# An antibody Fv against a DUF6129 domain

The antibody covers a surface of the DUF6129 domain-containing protein from Chromatiaceae where a short acidic helix and the loop after it lie beside strands bearing hydrophobic side chains. All structures and effects described here come from computation, and none has been measured at the bench.

Target: MIESIQIQQIAEIVRRAGLNDQTLSMLREHFSDLHFSYCLDDELGADEPFLADEDFNLYLVDGRAHCLKLTRDPECATGLLLAEVEAHA

Starting Fv: VH: QVQLVQSGAEVKKPGASVKVSCKASGYTSNLRTIHWVRQAPGQGLEWMGRIVTYIDLAKYAPRLQDRVTMTRDTSTSTVYMELSSLRSEDTAVYYCARLNSKGSPSLDVWGQGTTVTVSS VL: DVVMTQSPLSLPVTLGQPASISCKSSQSLLDDRGNTYLNWFQQRPGQSPRRLIYKVSNRASGVPDRFSGSGSGTDFTLKISRVEAEDVGVYYCMQSSHTPFTFGQGTRLEIK

Predicted structure:
Amino acid sequence: MIESIQIQQIAEIVRRAGLNDQTLSMLREHFSDLHFSYCLDDELGADEPFLADEDFNLYLVDGRAHCLKLTRDPECATGLLLAEVEAHA
Amino acid sequence: QVQLVQSGAEVKKPGASVKVSCKASGYTSNLRTIHWVRQAPGQGLEWMGRIVTYIDLAKYAPRLQDRVTMTRDTSTSTVYMELSSLRSEDTAVYYCARLNSKGSPSLDVWGQGTTVTVSS
Amino acid sequence: DVVMTQSPLSLPVTLGQPASISCKSSQSLLDDRGNTYLNWFQQRPGQSPRRLIYKVSNRASGVPDRFSGSGSGTDFTLKISRVEAEDVGVYYCMQSSHTPFTFGQGTRLEIK
Repeated sequence: MIESIQIQQIAEIVRRAGLNDQTLSMLREHFSDLHFSYCLDDELGADEPFLADEDFNLYLVDGRAHCLKLTRDPECATGLLLAEVEAHA
Repeated sequence: QVQLVQSGAEVKKPGASVKVSCKASGYTSNLRTIHWVRQAPGQGLEWMGRIVTYIDLAKYAPRLQDRVTMTRDTSTSTVYMELSSLRSEDTAVYYCARLNSKGSPSLDVWGQGTTVTVSS
Repeated sequence: DVVMTQSPLSLPVTLGQPASISCKSSQSLLDDRGNTYLNWFQQRPGQSPRRLIYKVSNRASGVPDRFSGSGSGTDFTLKISRVEAEDVGVYYCMQSSHTPFTFGQGTRLEIK
């Protein structure tokens, strides 16, 4: 389970500090009960993000089963996937 | 430059499972996203799903999600597709394909295909 | 699922003449960032599919300039300006704007 306020706090941190190793490390320390994954958004294809930003997309991840899967339900979410959006050409 | 080499042809009975491998060569760090597409004899192409290999995140076509599993072994740069509870209509050539690293979520590198025949 | 409809399904063409294949999607393929992920593949007899066109109109590496793609929204076209003997095969459009990715039924191009 992840709360709406946590999602907004995490998104704001990434928006201000950028999506990089330092930001991911800080998120993991501050939100130690959540798992954080990173990928390039192009790897996901056409999945709809839970929250879209100019430089990144945020997806909810359900890791309760042995395989990770994307979810749109915060009650099922055990973590977040932060996907870097390639700079617009 | 990546080449995708798939395992050899398989003959299975209904109700069995098949596991097809797809090995990337020439570049082993951070396997990208591997898609699986199948083609029944004389038929068109059907997308089965994909796996983002470096975070082990799979998504399957809804029609197959109860029977398909995609896994990876990063140490050997290999992805596996397993299809269970095989039926005669699963007879097809199974292709792995890789997403281009930049600019397009499209399938630009294809394996040679693996023929799976399900017969009683 | 987004349905991709190709026409014609069979396309006999005289060598040296132009060919045109239509692909229509049941939903717009334009995404929020202004990208349209409509792709064209060629499958020659006995071979794996080969990417021809991505993002509507971009030719993949090694694809001859006689192949061109166009269209927007839900209506797309692959054109071959002068058909050659090596162009025989089945042509598929595929959308990757929506999950699951979906293909058209294929258009079999033959030399008459």

Binder residues are marked HC for the heavy chain or LC for the light chain, and unmarked residues are the target's. Numbering is sequential along each chain.

At the start, HC Arg32, HC Thr33, HC Val52, HC Tyr54 and HC Leu99 surround Glu43 on the helix, while HC Arg50 and HC Lys59 pair with Asp47 in the loop. HC Ile55 and HC Leu57 lie against the strands.

## The heavy-chain loops at the helix and strands

In round 1, HC K102N leaves predicted binding about the same. This CDR-H3 lysine only grazes Glu86, and the asparagine only grazes Asp42, so there seems little to gain or lose. The starting Fv remains the working design.

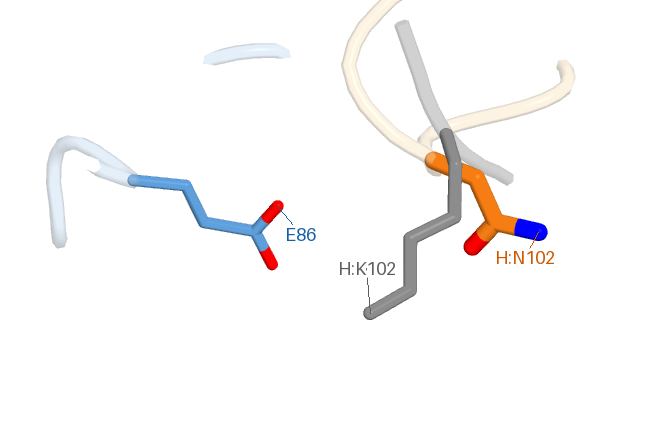
HC K102N beside Glu86, with the old side chain gray, the new one orange and the target blue. Throughout, dashed lines are the polar contacts of just the one model drawn; the text follows the consensus of the predictions, so the two can differ.

Round 2 tries HC I55V, and computed binding goes down sharply. The isoleucine in CDR-H2 rests against Cys39 and Leu81, whereas the valine variant cannot be placed reliably on the target. Valine is just one carbon smaller, which suggests that this hydrophobic patch needs the isoleucine's full reach.

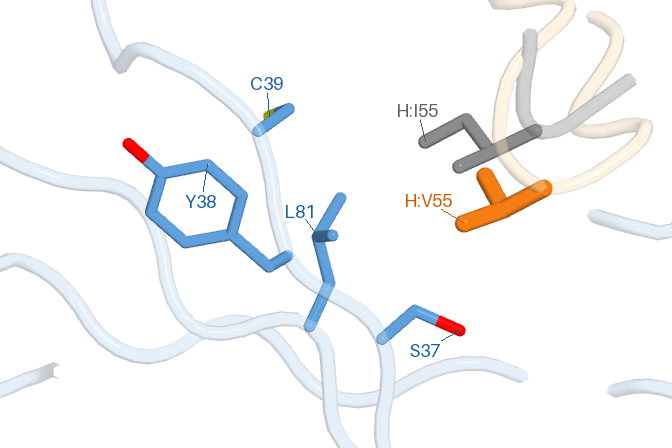
HC I55V with Ser37, Tyr38, Cys39 and Leu81.

HC V52N, in round 3, is computed to be strongly unfavorable. The valine, also in CDR-H2, sits against Glu43, and with asparagine no dependable complex emerges. An amide may be hard to accommodate where it must shed water without finding hydrogen-bond partners.

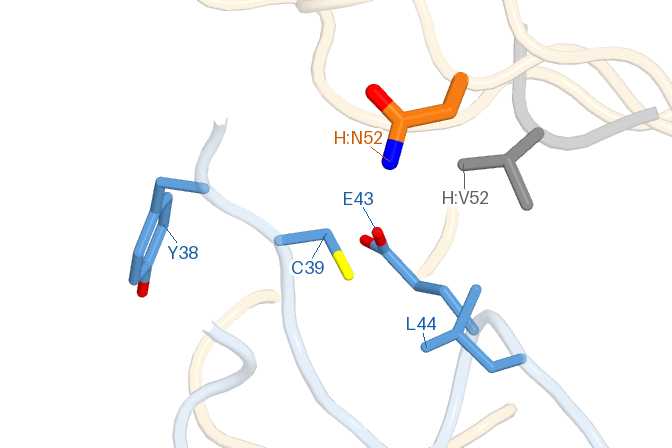
HC V52N with Tyr38, Cys39, Glu43 and Leu44.

Round 4 combines HC R32K, HC V52Y and HC I55W, with a large negative predicted effect. The original residues supply a salt bridge to Glu43 and packing against Glu43, Cys39 and Leu81; the variant has no trustworthy pose. Two bulky aromatics could overcrowd CDR-H2, but the three substitutions cannot be judged separately.

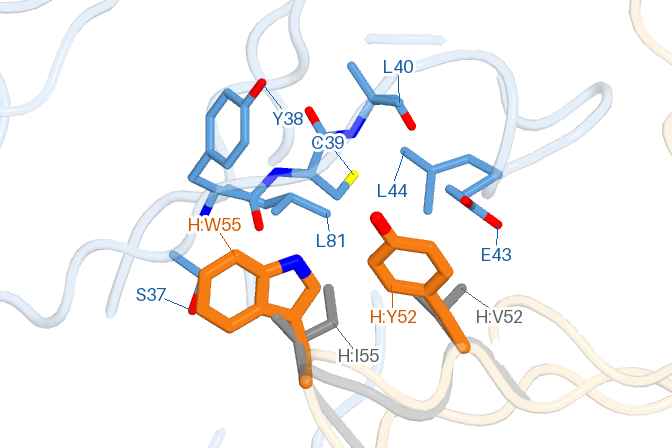
HC I55W and HC V52Y laid onto the earlier design's pose, near Cys39, Glu43, Leu44 and Leu81.

In round 5, HC P105R is predicted to improve binding greatly. The CDR-H3 proline hardly reaches Asp42 and Gly45, while arginine forms a salt bridge with the first and lies against the second. HC Ser101 also gains packing and a hydrogen bond with Glu43, and LC Thr99 a hydrogen bond with Asp47. Length and positive charge plausibly suit this acidic helix, and removing proline may let the loop settle. The substitution enters the working design.

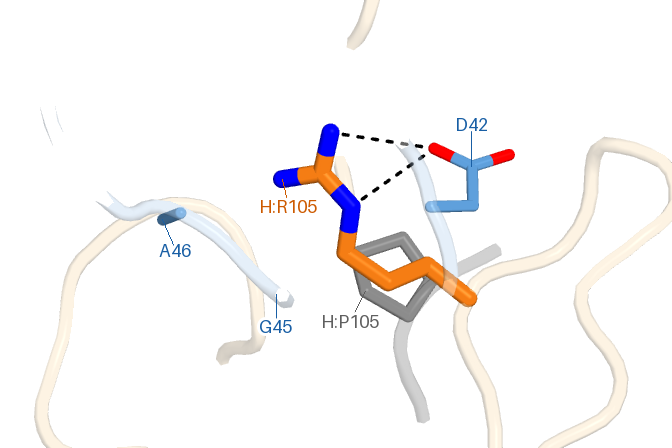
HC P105R with Asp42, Gly45 and Ala46.

HC D56N is computed to be roughly neutral in round 6. Where the CDR-H2 aspartate skims Cys67 and Leu68, asparagine hydrogen-bonds to the His66 backbone and packs against Cys67, and both it and HC Ala58 make main-chain hydrogen bonds with Leu68. HC Arg105 loses its salt bridge to Asp42, possibly offsetting these gains. The working design is unchanged.

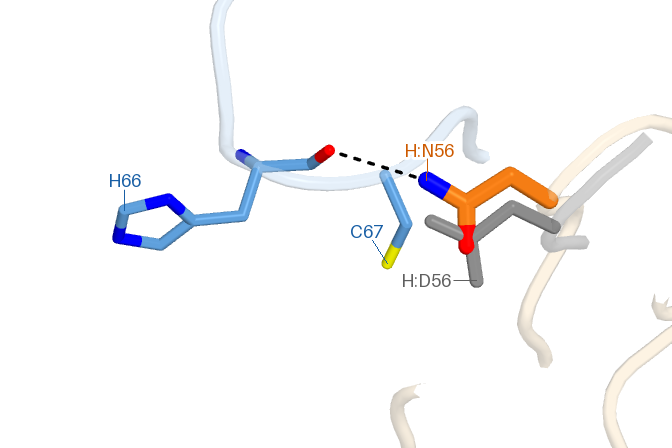
HC D56N with His66 and Cys67.

Round 7, HC G103N, makes no appreciable difference to computed binding and is not kept. The glycine backbone hydrogen-bonds to Asp42 and Glu86. Asparagine retains only the Glu86 bond, and LC Thr99 lets go of Asp47, so neither lost bond appears decisive.

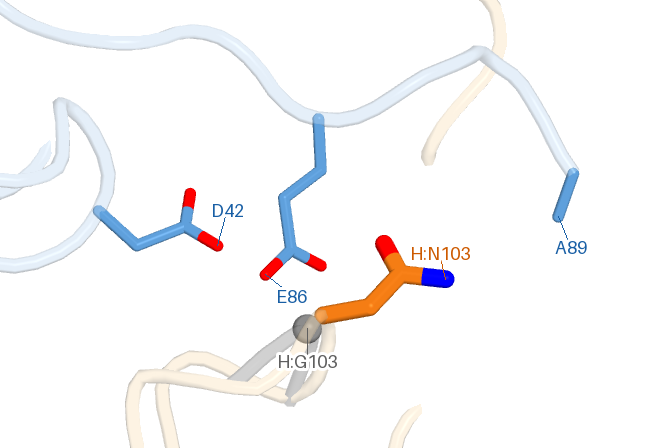
HC G103N with Asp42, Glu86 and Ala89.

## The charged contacts

In round 8, HC R32H, HC K59R and HC L99F together are predicted to impair binding. Histidine gives up the CDR-H1 salt bridge to Glu43, arginine preserves the one to Asp47, and phenylalanine extends the leucine's packing from Glu43 to Asp42 as well. LC Arg33 also loses a hydrogen bond to the Glu54 backbone. The missing charge pair is a plausible cause, though it is not tested alone.

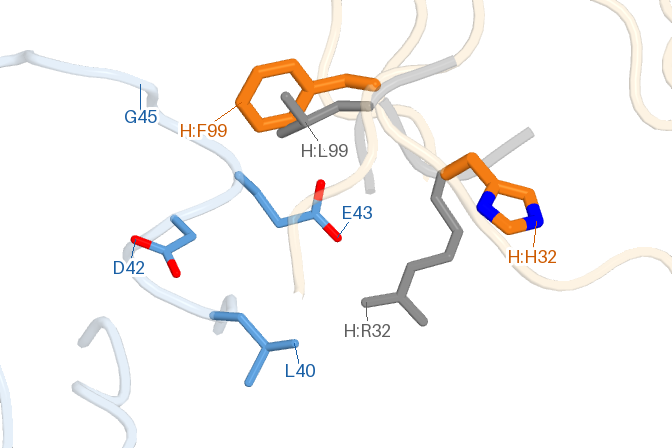
HC L99F and HC R32H with Leu40, Asp42, Glu43 and Gly45.

Round 9 brings HC D56N, HC L99R and HC K102R, and computed binding goes down. Each adds contacts: HC Asn56 with Cys67 and Leu68, HC Arg99 through salt bridges to Asp42 and Glu43, and HC Arg102 with Leu40 and Glu86. However, HC Ser101 comes away from Glu43 and HC Arg105 loses its bridge to Asp42. The CDR-H3 arginines may be crowding one another around the same acids.

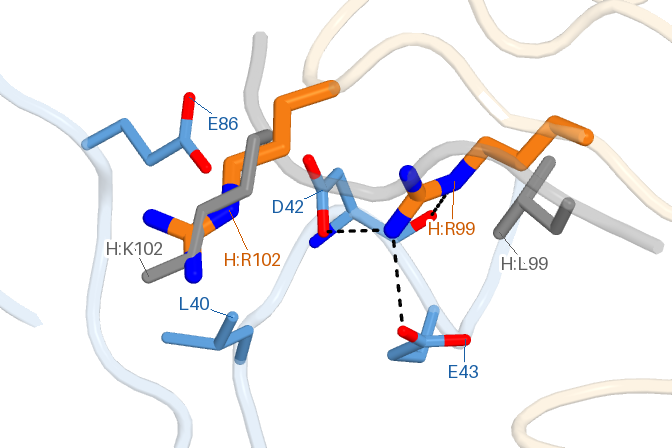
HC L99R and HC K102R with Leu40, Asp42, Glu43 and Glu86.

For LC R33Y, in round 10, the predicted effect is negative. This CDR-L1 arginine hydrogen-bonds to Asn57 and the backbone of Asp53 and Glu54, and leans on Val85. Tyrosine merely brushes Ala52, and CDR-H3 loses contacts with the helix. A rigid ring with one hydroxyl probably cannot replace a flexible side chain with several donors.

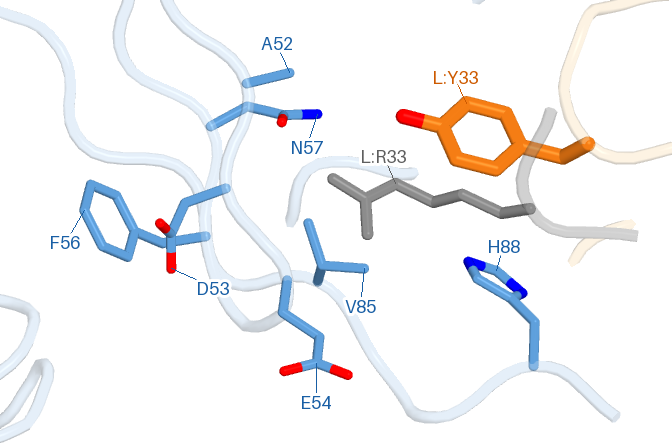
LC R33Y with Ala52, Asp53, Glu54, Asn57 and Val85.

Round 11 joins HC R50Y, HC L99R and HC R105Y, a set computed to be highly unfavorable. It removes the arginines paired with Asp47 and Asp42 at HC positions 50 and 105, and replaces the leucine against Glu43. Poorer charge matching is a reasonable guess, but the pose is too uncertain to show new contacts. The working design still carries only HC P105R.

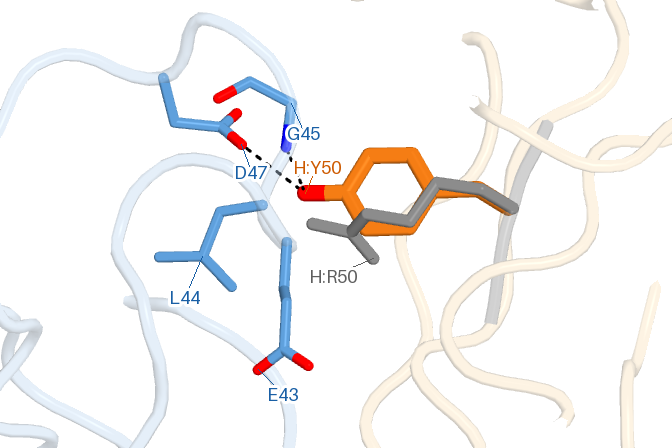
HC R50Y with Glu43, Leu44, Gly45 and Asp47.

## CDR-H2 along the strands and CDR-L3 at the loop

With HC A58I, HC S101T and LC F101S in round 12, computed binding goes up. The alanine scarcely meets Leu68, whereas isoleucine packs against Cys67 and pairs backbone to backbone with Leu68, as HC Asp56 now does too. Meanwhile, HC Thr101 loses the serine's hold on Glu43, and LC Ser101 loses the phenylalanine's contact with Gly45. The HC Arg105 bridge to Asp42 goes, along with LC Arg33 contacts to Glu54 and Val85. Better strand pairing may outweigh these losses, though no single substitution can take the credit. All three are carried forward.

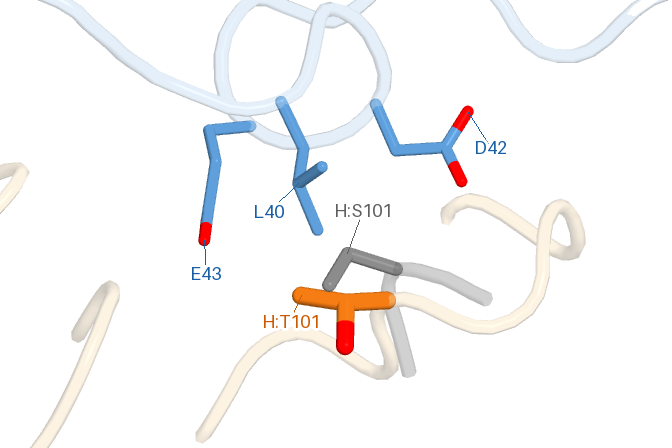
HC S101T with Leu40, Asp42 and Glu43.

Round 13 tests HC Y54H, and predicted binding holds about level. Tyrosine packs against Cys39 and Glu43 and hydrogen-bonds to the latter; histidine keeps Cys39 and bonds to the Tyr38 backbone. Other heavy-chain residues gain helix contacts while the pairing with Leu68 is lost, perhaps an even trade. Tyrosine stays.

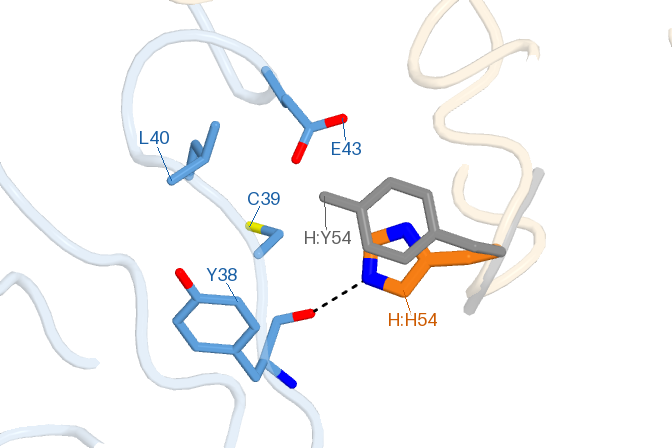
HC Y54H with Tyr38, Cys39, Leu40 and Glu43.

LC H98I, in round 14, is predicted to impair binding and is set aside. Both side chains make only glancing contact with Ala46, and CDR-H3 actually gains interactions, including a salt bridge from HC Arg105 to Asp41. The contacts do not explain this result.

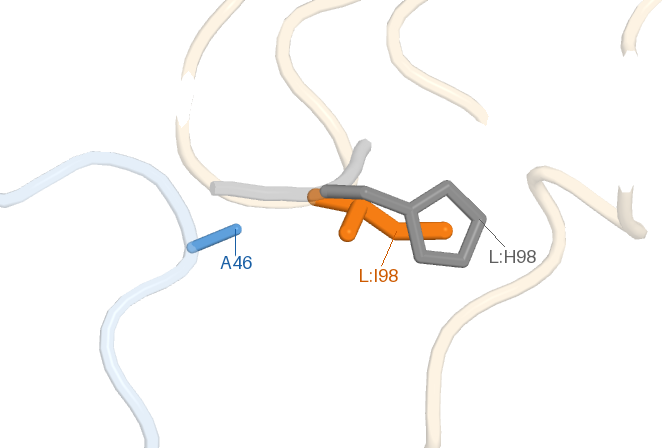
LC H98I beside Ala46.

Round 15 returns to HC D56N, and the predicted effect is positive. Asparagine keeps the aspartate's contacts with Cys67 and Leu68 and adds a hydrogen bond to the His66 backbone. An amide can donate to a carbonyl, which a carboxylate cannot. Unlike in round 6, the strand pairing is already present and nothing is lost elsewhere, which may explain the difference. The working design takes this substitution.

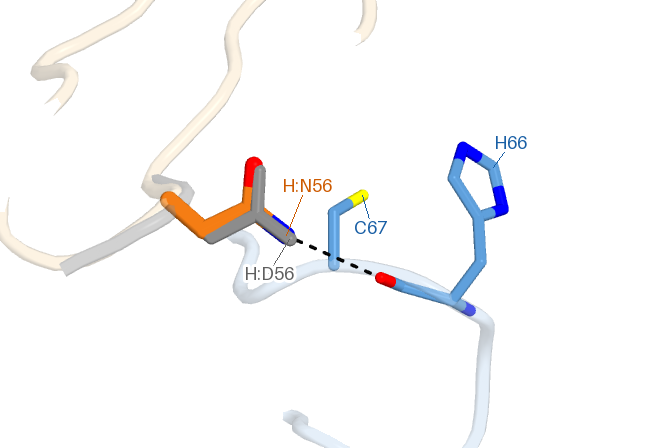
HC D56N with His66 and Cys67.

In round 16, LC S97F sends computed binding steeply down. The serine is barely in contact with Ala46, while phenylalanine packs against it and adds a main-chain hydrogen bond. HC Arg105 regains Asp42, but HC Tyr54 loses its bond to the Leu40 backbone. The ring may shift how the Fv sits, although the contacts hardly account for so large a drop. Serine is retained.

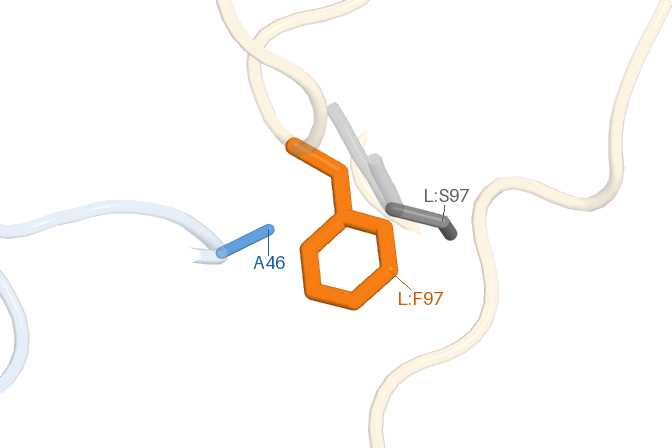
LC S97F beside Ala46.

## The interface as a whole

The best design is that of round 15, carrying HC D56N, HC A58I, HC S101T, HC P105R and LC F101S. It is predicted to bind far better than the start, with a confidently modelled interface.

Final Fv: VH: QVQLVQSGAEVKKPGASVKVSCKASGYTSNLRTIHWVRQAPGQGLEWMGRIVTYINLIKYAPRLQDRVTMTRDTSTSTVYMELSSLRSEDTAVYYCARLNTKGSRSLDVWGQGTTVTVSS VL: DVVMTQSPLSLPVTLGQPASISCKSSQSLLDDRGNTYLNWFQQRPGQSPRRLIYKVSNRASGVPDRFSGSGSGTDFTLKISRVEAEDVGVYYCMQSSHTPSTFGQGTRLEIK

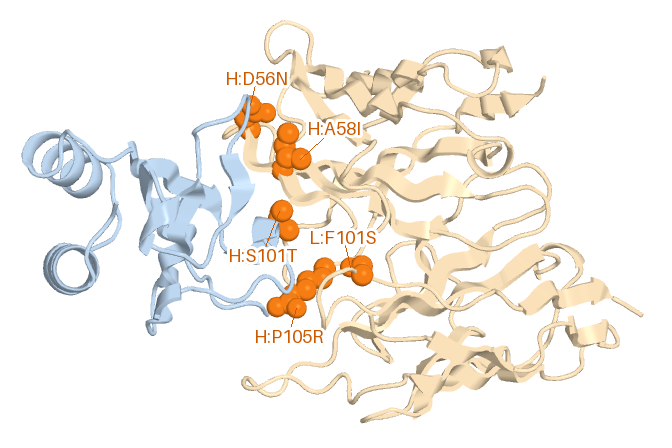
The final complex, with the target pale blue, the binder pale orange and side chains that differ from the start as orange spheres.

Along the strands, the predictions favor a closely fitted CDR-H2: HC Ile55 against Cys39 and Leu81, HC Leu57 across Leu68 to Leu70, and main-chain pairing with Leu68 from HC Asn56 and HC Ile58. Once that pairing is in place, an amide at HC position 56 is preferred to an acid. HC position 54 accepts tyrosine or histidine over Cys39.

At the helix and loop, they favor compact hydrophobic residues, HC Val52 and HC Leu99, against Glu43, with a hydrogen bond from HC Thr33. Basic HC Arg50 and HC Lys59 meet Asp47. Arginine is much preferred to proline at HC position 105, where it finally rests on Gly45 without the Asp42 salt bridge, and it is preferred to tyrosine at LC position 33.

The predictions argue against shortening HC Ile55, placing asparagine at HC position 52, or putting bulky hydrophobic residues at LC positions 97 and 98. Larger residues at HC position 99 also fare poorly, though they appear only in combinations. Added contacts are a weak guide on this surface, since several variants gain them while computed binding falls.